Fitting an antibody Fv to an archaeal winged helix-turn-helix domain

This site posed a problem of mixed chemistry: leucines and phenylalanines lay among charged side chains on a set of helices, beside a loop near the chain's end. A binder had to cover nonpolar surface without stranding those charges. The target was an ArnR1-like winged helix-turn-helix domain-containing protein from Candidatus Bathyarchaeota archaeon. Every structure and effect on binding here was a computed estimate, and none was measured.

Target sequence: MERRDHLIIIAEILRIAKKGVKKTHLVYKANLNHALLEKYLEKLEKQGLISRNTESERKIQTTERGRQFVEKFLNLQAVIPF

Starting Fv: VH: QVQLVQSGAEVKKPGSSVKVSCKASGGTISDYLISWVRQAPGQGLEWMGWIFEIFDGTNYAQKFQGRVIITADESSNTAYMELNSLKSEDTAVYYCAKFGFSDVDENGYPHPLGLAIWGQGTMVTVSS VL: DIVLTQTPLSLPVSLGDQASISCRSSQSVVYSNGNTYLHWYLQKPGQSPKLLIYKVSNRASGVPDRFSGSGSGTDFTLKISRVEAEDLGVYFCSQILPGLRITFGAGTKLELK

Predicted starting complex, target first:
């Protein structure tokens, strides 16, 4: 069974989370299990590509830095597929 | 403006590992797509893989999959290439290089320019 | 696997000669925007490679107009209208593939007769 490209999974997470989503919605939309998604979220948060609202509604949202990089990546992917 | 400065030459025994560093100046390493390319004495160029740290992505050439680990450290502004289980055939100059992109065109697309900025190279000699 | 085959592997010239170097791709790679990302690098003795031509025919910054690239599909050519001493070295063609993977030709050594 072929697995999705790591970069494609990250781009999907960043795209889905542009307007803020709960983790359970992101699990569903990105077709990931909770453990794998949490691994991605930890890395993306460390890199400043997403944020988590820890004191209110627990939403995962792509940062402005994350949005800029995913748009550049998507524009590149539209030309050169991964 | 942007410069990539690599660590010094190394001499290694077969079976050991080497870790070559590539420090960026004039920019932030985590924002770059950094490729590693090697060149055996008198031979051509061989792409090993790349890292795009801000995007937490790597891609390795099939030949090196399982032996190479490419990482980056934002705090030291440095990328690394580690090659394990060294053999005499791994004797080469190892380059890091920044992948370049053009300004966006009329349609909003950046164009890949290939390897626009190269480090000075690191000679790794594997001998018994 | 996509292989770039350069010919010749060694090109002896006299200064002032016209030089022509061929790069053939084992299969055509044309992206949705109609472009092929075939590039040329020059490596002078003792130096790192430097980008010379990108996207088939575009000169990198500071590259003299005596260098020109052309081609399409699987066949690409680098021409030097009048070889100067500073042009000596090894020329590599390179192609950007899906996944931003990179392949190189084996190189063509431009050297004095």
């Amino acid at each position: 069974m072929e697995r999705r490209d790591h970069l494609i999974i990250i781009a999907e997470i960043l795209r889905i989370a542009k307007k803020g989503v709960k983790k359970t919605h992101l699990v569903y939309k990105a077709n990931l299990n909770h453990a794998l998604l949490e691994k991605y979220l930890e890395k993306l948060e460390k890199q400043g590509l997403i944020s988590r609202n820890t004191e209110s509604e627990r939403k995962i949202q792509t940062t402005e830095r994350g949005r800029q990089f995913v748009e550049k990546f998507l524009n590149l992917q539209a030309v050169i597929p991964f | 403006q942007v410069q990539l400065v690599q660590s010094g030459a190394e001499v290694k025994k077969p079976g050991s590992s080497v870790k070559v560093s590539c420090k960026a100046s004039g920019g932030t390493i985590s924002d770059y797509l950094i490729s590693w390319v090697r060149q055996a004495p008198g031979q051509g160029l061989e792409w090993m893989g790349w890292i795009f740290e801000i995007f937490d992505g790597t891609n390795y050439a099939q030949k090196f999959q399982g032996r190479v680990i490419i990482t980056a450290d934002e705090s030291s502004n440095t990328a690394y290439m580690e090659l394990n289980s060294l053999k005499s055939e791994d004797t080469a100059v190892y380059y890091c290089a920044k992948f370049g992109f053009s300004d966006v065109d009329e349609n909003g697309y950046p164009h890949p320019l290939g390897l626009a900025i190269w480090g000075q190279g690191t000679m790794v000699t594997v001998s018994s | 696997d996509i292989v770039l085959t350069q010919t010749p592997l060694s090109l002896p010239v006299s200064l002032g000669d016209q030089a022509s170097i061929s790069c053939r791709s084992s299969q055509s790679v044309v992206y949705s925007n109609g472009n092929t990302y075939l590039h040329w690098y020059l490596q002078k003795p003792g130096q790192s490679p430097k980008l010379l031509i990108y996207k088939v025919s575009n000169r990198a910054s500071g590259v003299p107009d005596r260098f020109s690239g052309s081609g399409s599909g699987t066949d690409f050519t680098l021409k030097i209208s009048r070889v100067e001493a500073e042009d000596l070295g090894v020329y590599f063609c390179s192609q950007i593939l899906p996944g931003l993977r990179i392949t190189f030709g084996a190189g063509t050594k431009l050297e004095l007769k």

Numbering is sequential along each chain. H: and L: mark the binder's heavy and light chains, and target residues have no prefix.

The first variant, H:G57S/H:F99Y/H:Y109Q/H:L113K, altered CDR-H2 and CDR-H3 of a starting design whose contacts could not be reliably assigned. Predicted binding rose sharply, and it became the current lead. H:Q109 grazed N75 and V79, while the other new residues made no lasting contact. The gain may have come indirectly, through loop shape.

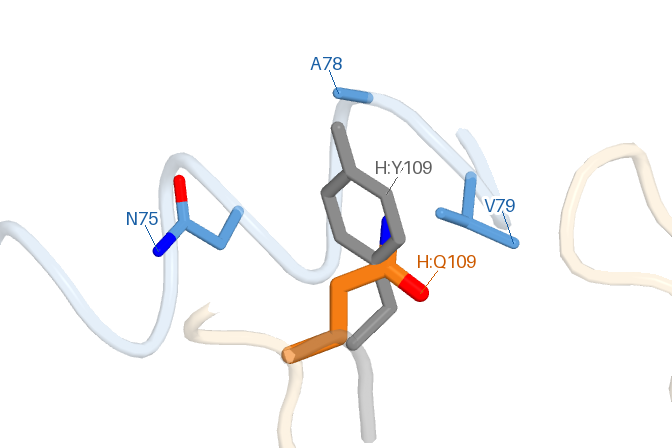
H:Y109Q beside N75, A78 and V79, with the old side chain gray, the new one orange and target residues blue. The close-ups each come from a single predicted structure, whose polar contacts are dashed; a bond that most other predictions lack is treated as absent in the text.

H:S30T/H:G108S/L:G99S replaced a serine hydrogen-bonded to Q47 and glycines whose backbones bonded to N75 and P81, respectively. Carrying these, the binder was predicted to be much weaker than the current lead. It had no dependable placement. Glycine permits backbone angles that serine resists, so those bonds may have needed it.

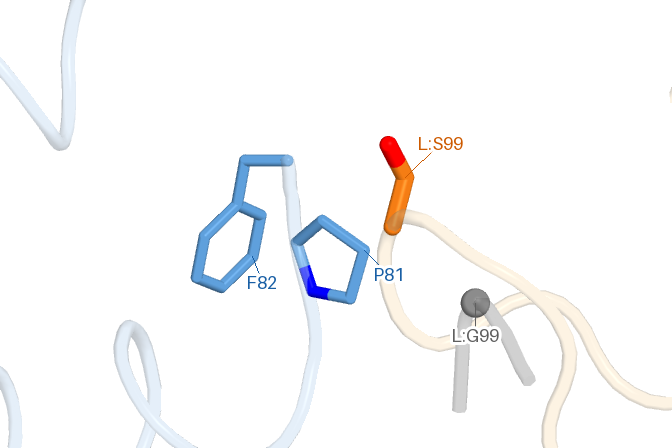
L:G99S near P81 and F82.

In H:I54V/H:F101D/L:L97M, the isoleucine had rested against K43, Q47 and F69, the phenylalanine against K72, F73 and L76, and the leucine had brushed I80. Modelled engagement was greatly reduced. No convincing complex emerged to show which replacement mattered.

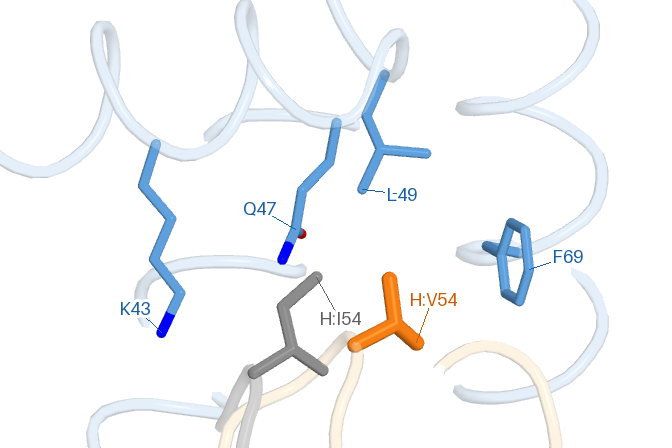
H:I54V with K43, Q47, L49 and F69.

H:D31E/H:F55W/H:S102Y/L:L97Y enlarged an aspartate paired with R65, a phenylalanine nestled among L7, I10, F69 and F73, and residues skimming K72 and I80. Predicted binding fell steeply. The model could not place this variant, perhaps because the added bulk crowded the interface.

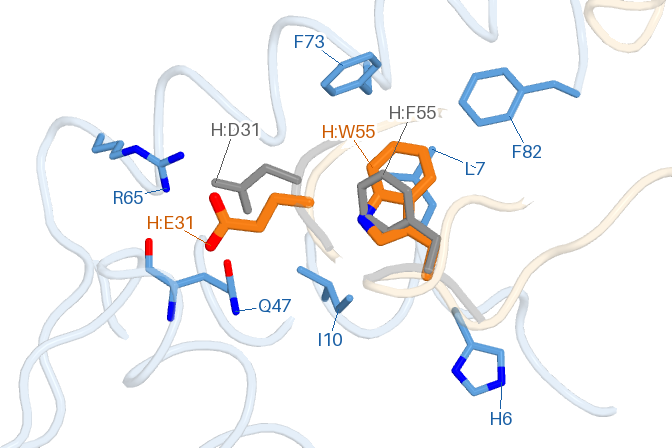
H:F55W and H:D31E overlaid on the earlier pose, with L7, I10, R65 and F73.

H:N107S/L:I96L changed CDR-H3 and CDR-L3 residues that had no regular contact with the target. This binder was expected to be far weaker. Its position became uncertain, which the contacts did not explain.

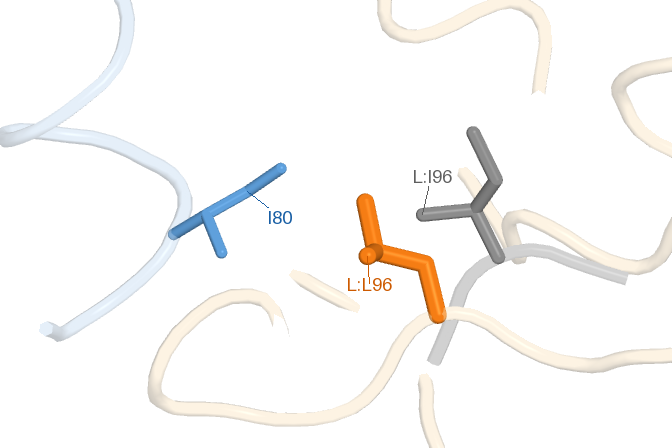
L:I96L near I80.

H:T28Y/H:G108S/L:Y37K replaced a threonine grazing Q47, the glycine bonded to N75 and a tyrosine lying against I80. Computed engagement dropped heavily, leaving no reliable pose. Lysine probably suited I80 less than an aromatic ring, although the glycine replacement was again a suspect.

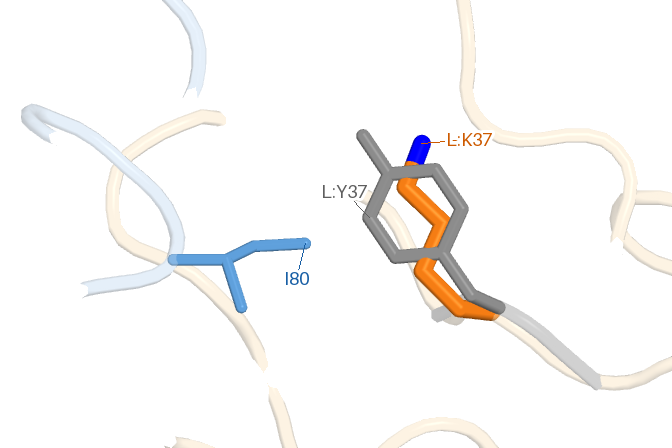
L:Y37K overlaid on the earlier pose, beside I80.

H:I54V/H:E106S shortened the isoleucine against K43, Q47 and F69 and replaced a glutamate that stood clear of the target. Predicted binding went down markedly. H:V54 exchanged K43 for L49, H:S106 stayed clear, and H:D31 and H:D56 gained packing on F69 and K43. However, H:S30 lost its bond to Q47, and H:W50 and H:F52 left F82. Those losses may have outweighed the gains.

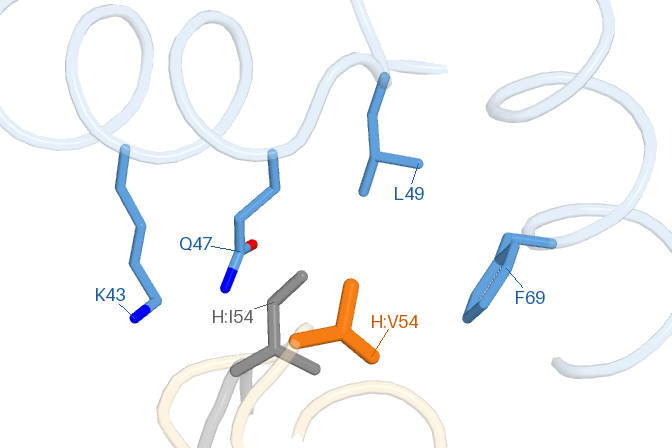
H:I54V among K43, Q47, L49 and F69.

H:Q109F/H:P110F/H:P112I changed the glutamine near N75 and V79, a proline against K72 and L76, and another against I80. The binder was predicted to be much weaker. No trustworthy pose remained, possibly because the prolines had held CDR-H3 in shape.

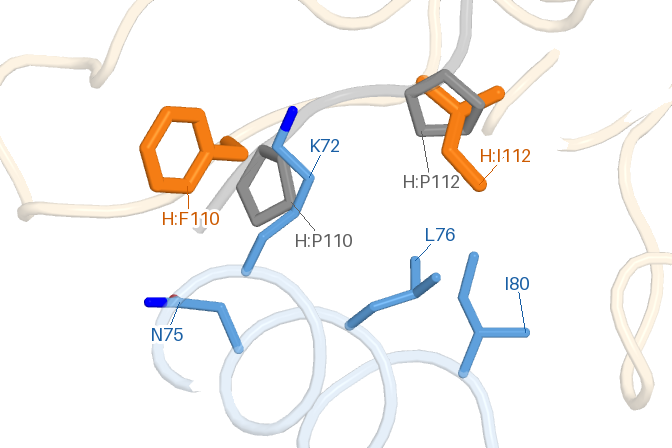
H:P110F and H:P112I with K72, N75, L76 and I80.

H:E106P/H:Q109F/L:Y31L replaced the noncontacting glutamate, the same glutamine and a tyrosine covering V79 and I80. Modelled engagement was severely reduced, and the placement was unresolved. Every design with an aromatic residue at H:109, including the start, lacked a clear pose, though that feature was never tested alone.

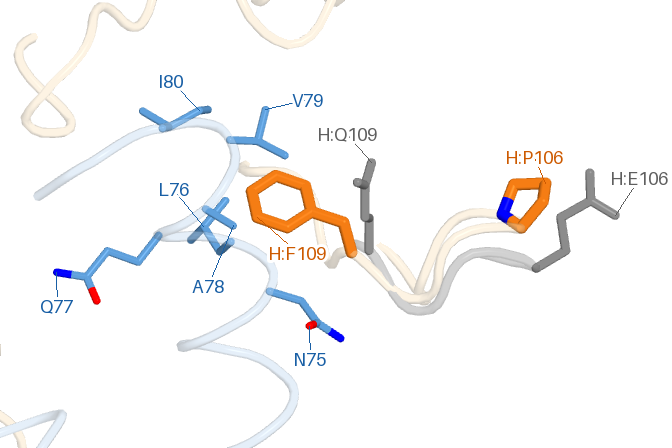
H:Q109F and H:E106P overlaid on the earlier pose, along N75 to I80.

In H:T28P/H:F52L/H:P112G, the threonine had brushed Q47, the phenylalanine had met F69, F73 and F82, and the proline had met I80. Predicted binding went down. The pose shifted, H:L52 kept only F73, and the other new residues made no lasting contact. H:S57 reached L7, but hydrogen bonds to Q47 and K43 and H:W50's packing on F82 were lost. Leucine probably could not span the aromatic cluster.

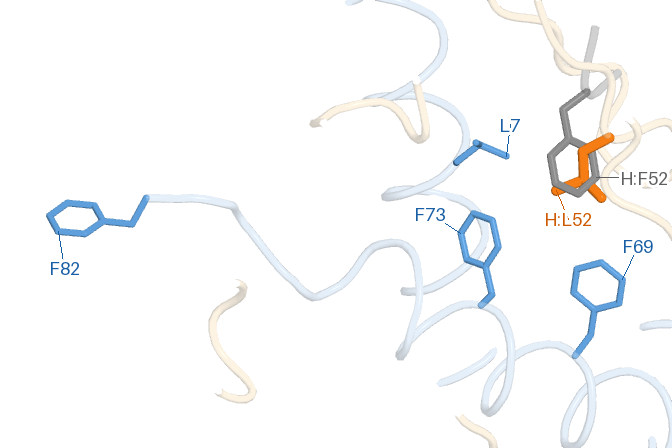
H:F52L with L7, F69, F73 and F82.

H:I54V/H:S102T combined the replacement beside K43, Q47 and F69 with one at the serine skimming K72. This binder was expected to be weaker than the current lead. Valine again traded K43 for L49, and threonine found no stable partner. H:F52 left F82 and H:P110 left L76, so reduced nonpolar packing was a plausible cause.

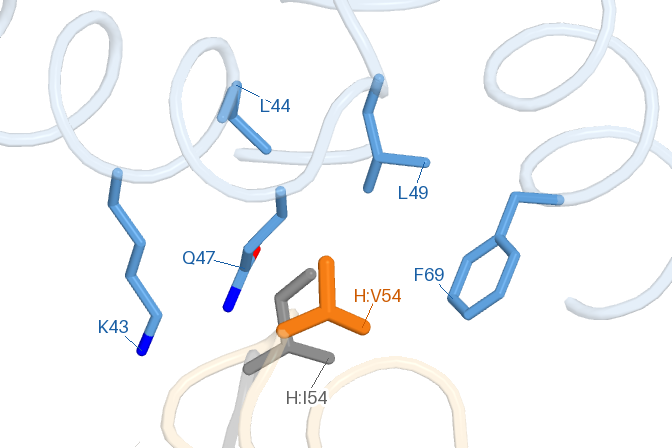
H:I54V with K43, L44, Q47, L49 and F69.

H:I29L/H:E53P/H:S57G/H:Q109D replaced a glutamate that held K43 by a salt bridge and a backbone hydrogen bond, the glutamine grazing N75 and V79, and residues at H:29 and H:57 that made no contact. Computed engagement fell drastically. No pose was credible. Proline removed the charge and constrained the backbone, which may have cost the hold on K43.

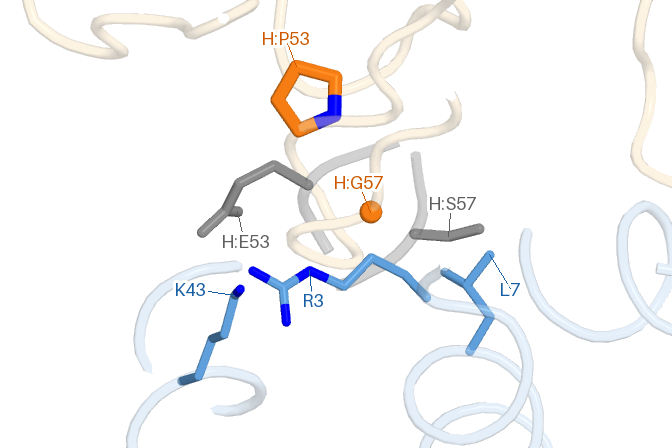
H:E53P and H:S57G near R3, L7 and K43.

H:S30K/H:F101D/H:S102T changed the serine bonded to Q47, the phenylalanine against K72, F73 and L76, and the serine beside K72. Predicted binding went up, making this the current lead. In a shifted pose, H:D101 formed a salt bridge with K72, while H:T102 bonded to that lysine's backbone and packed against K72 and L76. H:K30 kept the Q47 bond, despite sitting near the like charge of R65. H:F55 gained L49, L74 and a backbone bond to H6, whereas packing on F82 and H:E53's backbone bond to K43 were lost. The aspartate and threonine had each appeared in a poorer variant, so their joint grip on K72, or the added lysine, may have made the difference.

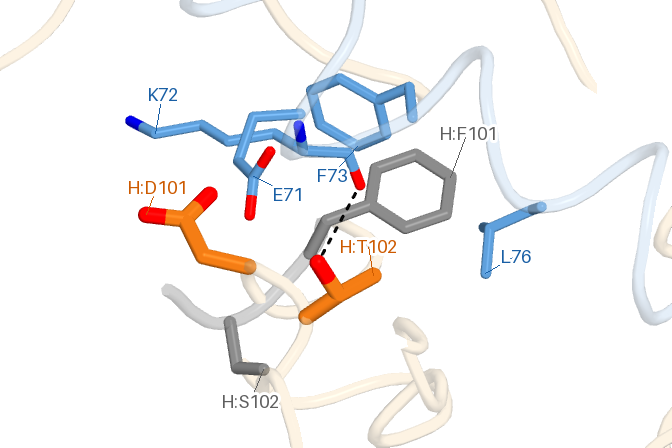
H:F101D and H:S102T with E71, K72, F73 and L76.

H:K30L/H:D31I/H:W50M/L:G99M replaced the lysine bonded to Q47, the aspartate engaging R65 and F69, a tryptophan brushing L7 and F82, and the glycine bonded to P81. The binder was predicted to be far weaker. It could not be placed reliably, perhaps because the aliphatic side chains left Q47 and R65 without polar partners.

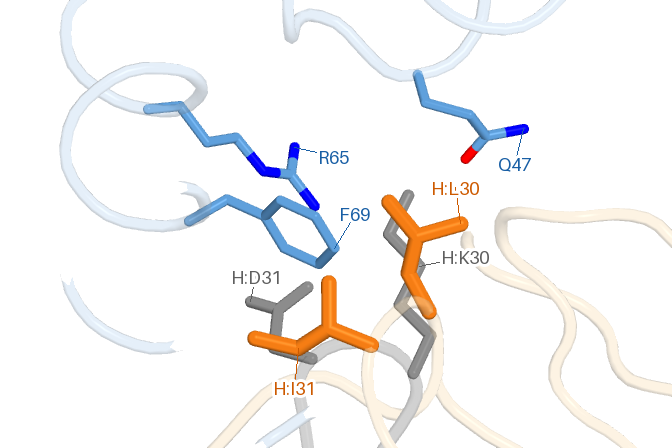
H:D31I and H:K30L beside Q47, R65 and F69.

H:I54V/L:I96L changed isoleucines that by then lay against Q47, L49 and F69 and lightly against I80, respectively. Modelled engagement improved, and this became the current lead. H:V54 kept Q47 and F69, L:L96 packed on L76, and L:Y31 gained a bond to the L76 backbone and contact with Q77. Both replacements had appeared in poorer variants, so the benefit probably depended on their pairing or on the shifted pose.

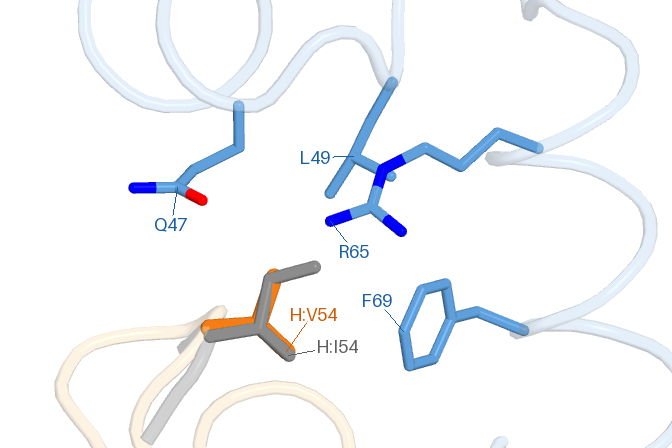
H:I54V with Q47, L49, R65 and F69.

H:D56N/H:G100R/L:Y31F/L:P98L replaced an aspartate paired with K43, a glycine grazing F73, the tyrosine bonded to L76 and lying along L76 to A78, and a noncontacting proline. Predicted binding fell sharply. The pose moved: H:N56 only brushed H6, H:R100 found no partner, and L:F31 and L:L98 settled on V79. The salt bridge and hydrogen bond to K72 also disappeared. Removing the carboxylate and hydroxyl probably cost polar anchors that the new packing could not replace.

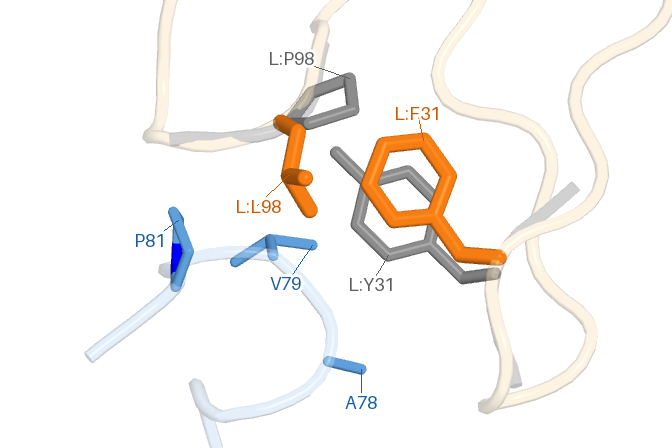
L:Y31F and L:P98L near A78, V79 and P81, with the old binder overlaid on the new pose.

The best design therefore carried H:S30K/H:I54V/H:G57S/H:F99Y/H:F101D/H:S102T/H:Y109Q/H:L113K/L:I96L. It was predicted to bind far better than the start, with moderate confidence in its interface.

Final sequence: VH: QVQLVQSGAEVKKPGSSVKVSCKASGGTIKDYLISWVRQAPGQGLEWMGWIFEVFDSTNYAQKFQGRVIITADESSNTAYMELNSLKSEDTAVYYCAKYGDTDVDENGQPHPKGLAIWGQGTMVTVSS VL: DIVLTQTPLSLPVSLGDQASISCRSSQSVVYSNGNTYLHWYLQKPGQSPKLLIYKVSNRASGVPDRFSGSGSGTDFTLKISRVEAEDLGVYFCSQLLPGLRITFGAGTKLELK

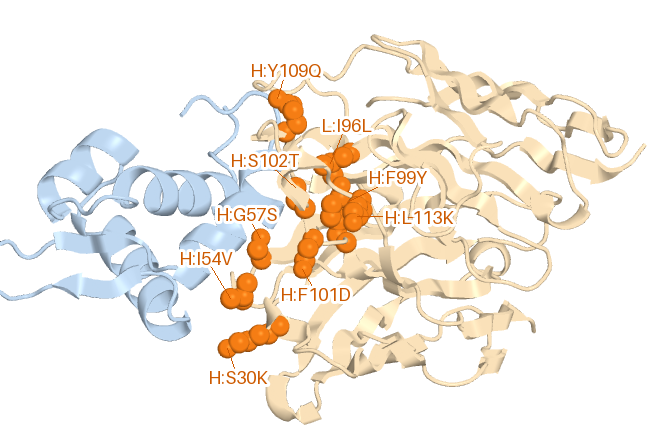
The final complex, with the target pale blue, the binder pale orange and side chains differing from the start as orange spheres.

The predictions favored an aromatic core with a polar rim. H:F55 sat among L7, I10, L44, L49, F69 and L74, supported by H:W50 and H:F52, with H:V54 on F69 and H:L33 and H:Y99 on F73. Around them, aspartates at H:31, H:56 and H:101 met R65, K43 and K72, while H:K30 and H:T102 supplied hydrogen bonds to Q47 and the K72 backbone. L76 was covered by H:P112, leucines at L:96 and L:100, and tyrosines at L:31 and L:37, with L:Y31 also bonding to its backbone.

The predictions argued against resizing H:F52 or H:F55, neutralizing H:D31 or H:D56, putting an aromatic at H:109, and replacing L:Y31, H:P110, H:P112, H:G108 or L:G99. These cautions remained provisional, because replacements always came in groups and several fared differently in different company.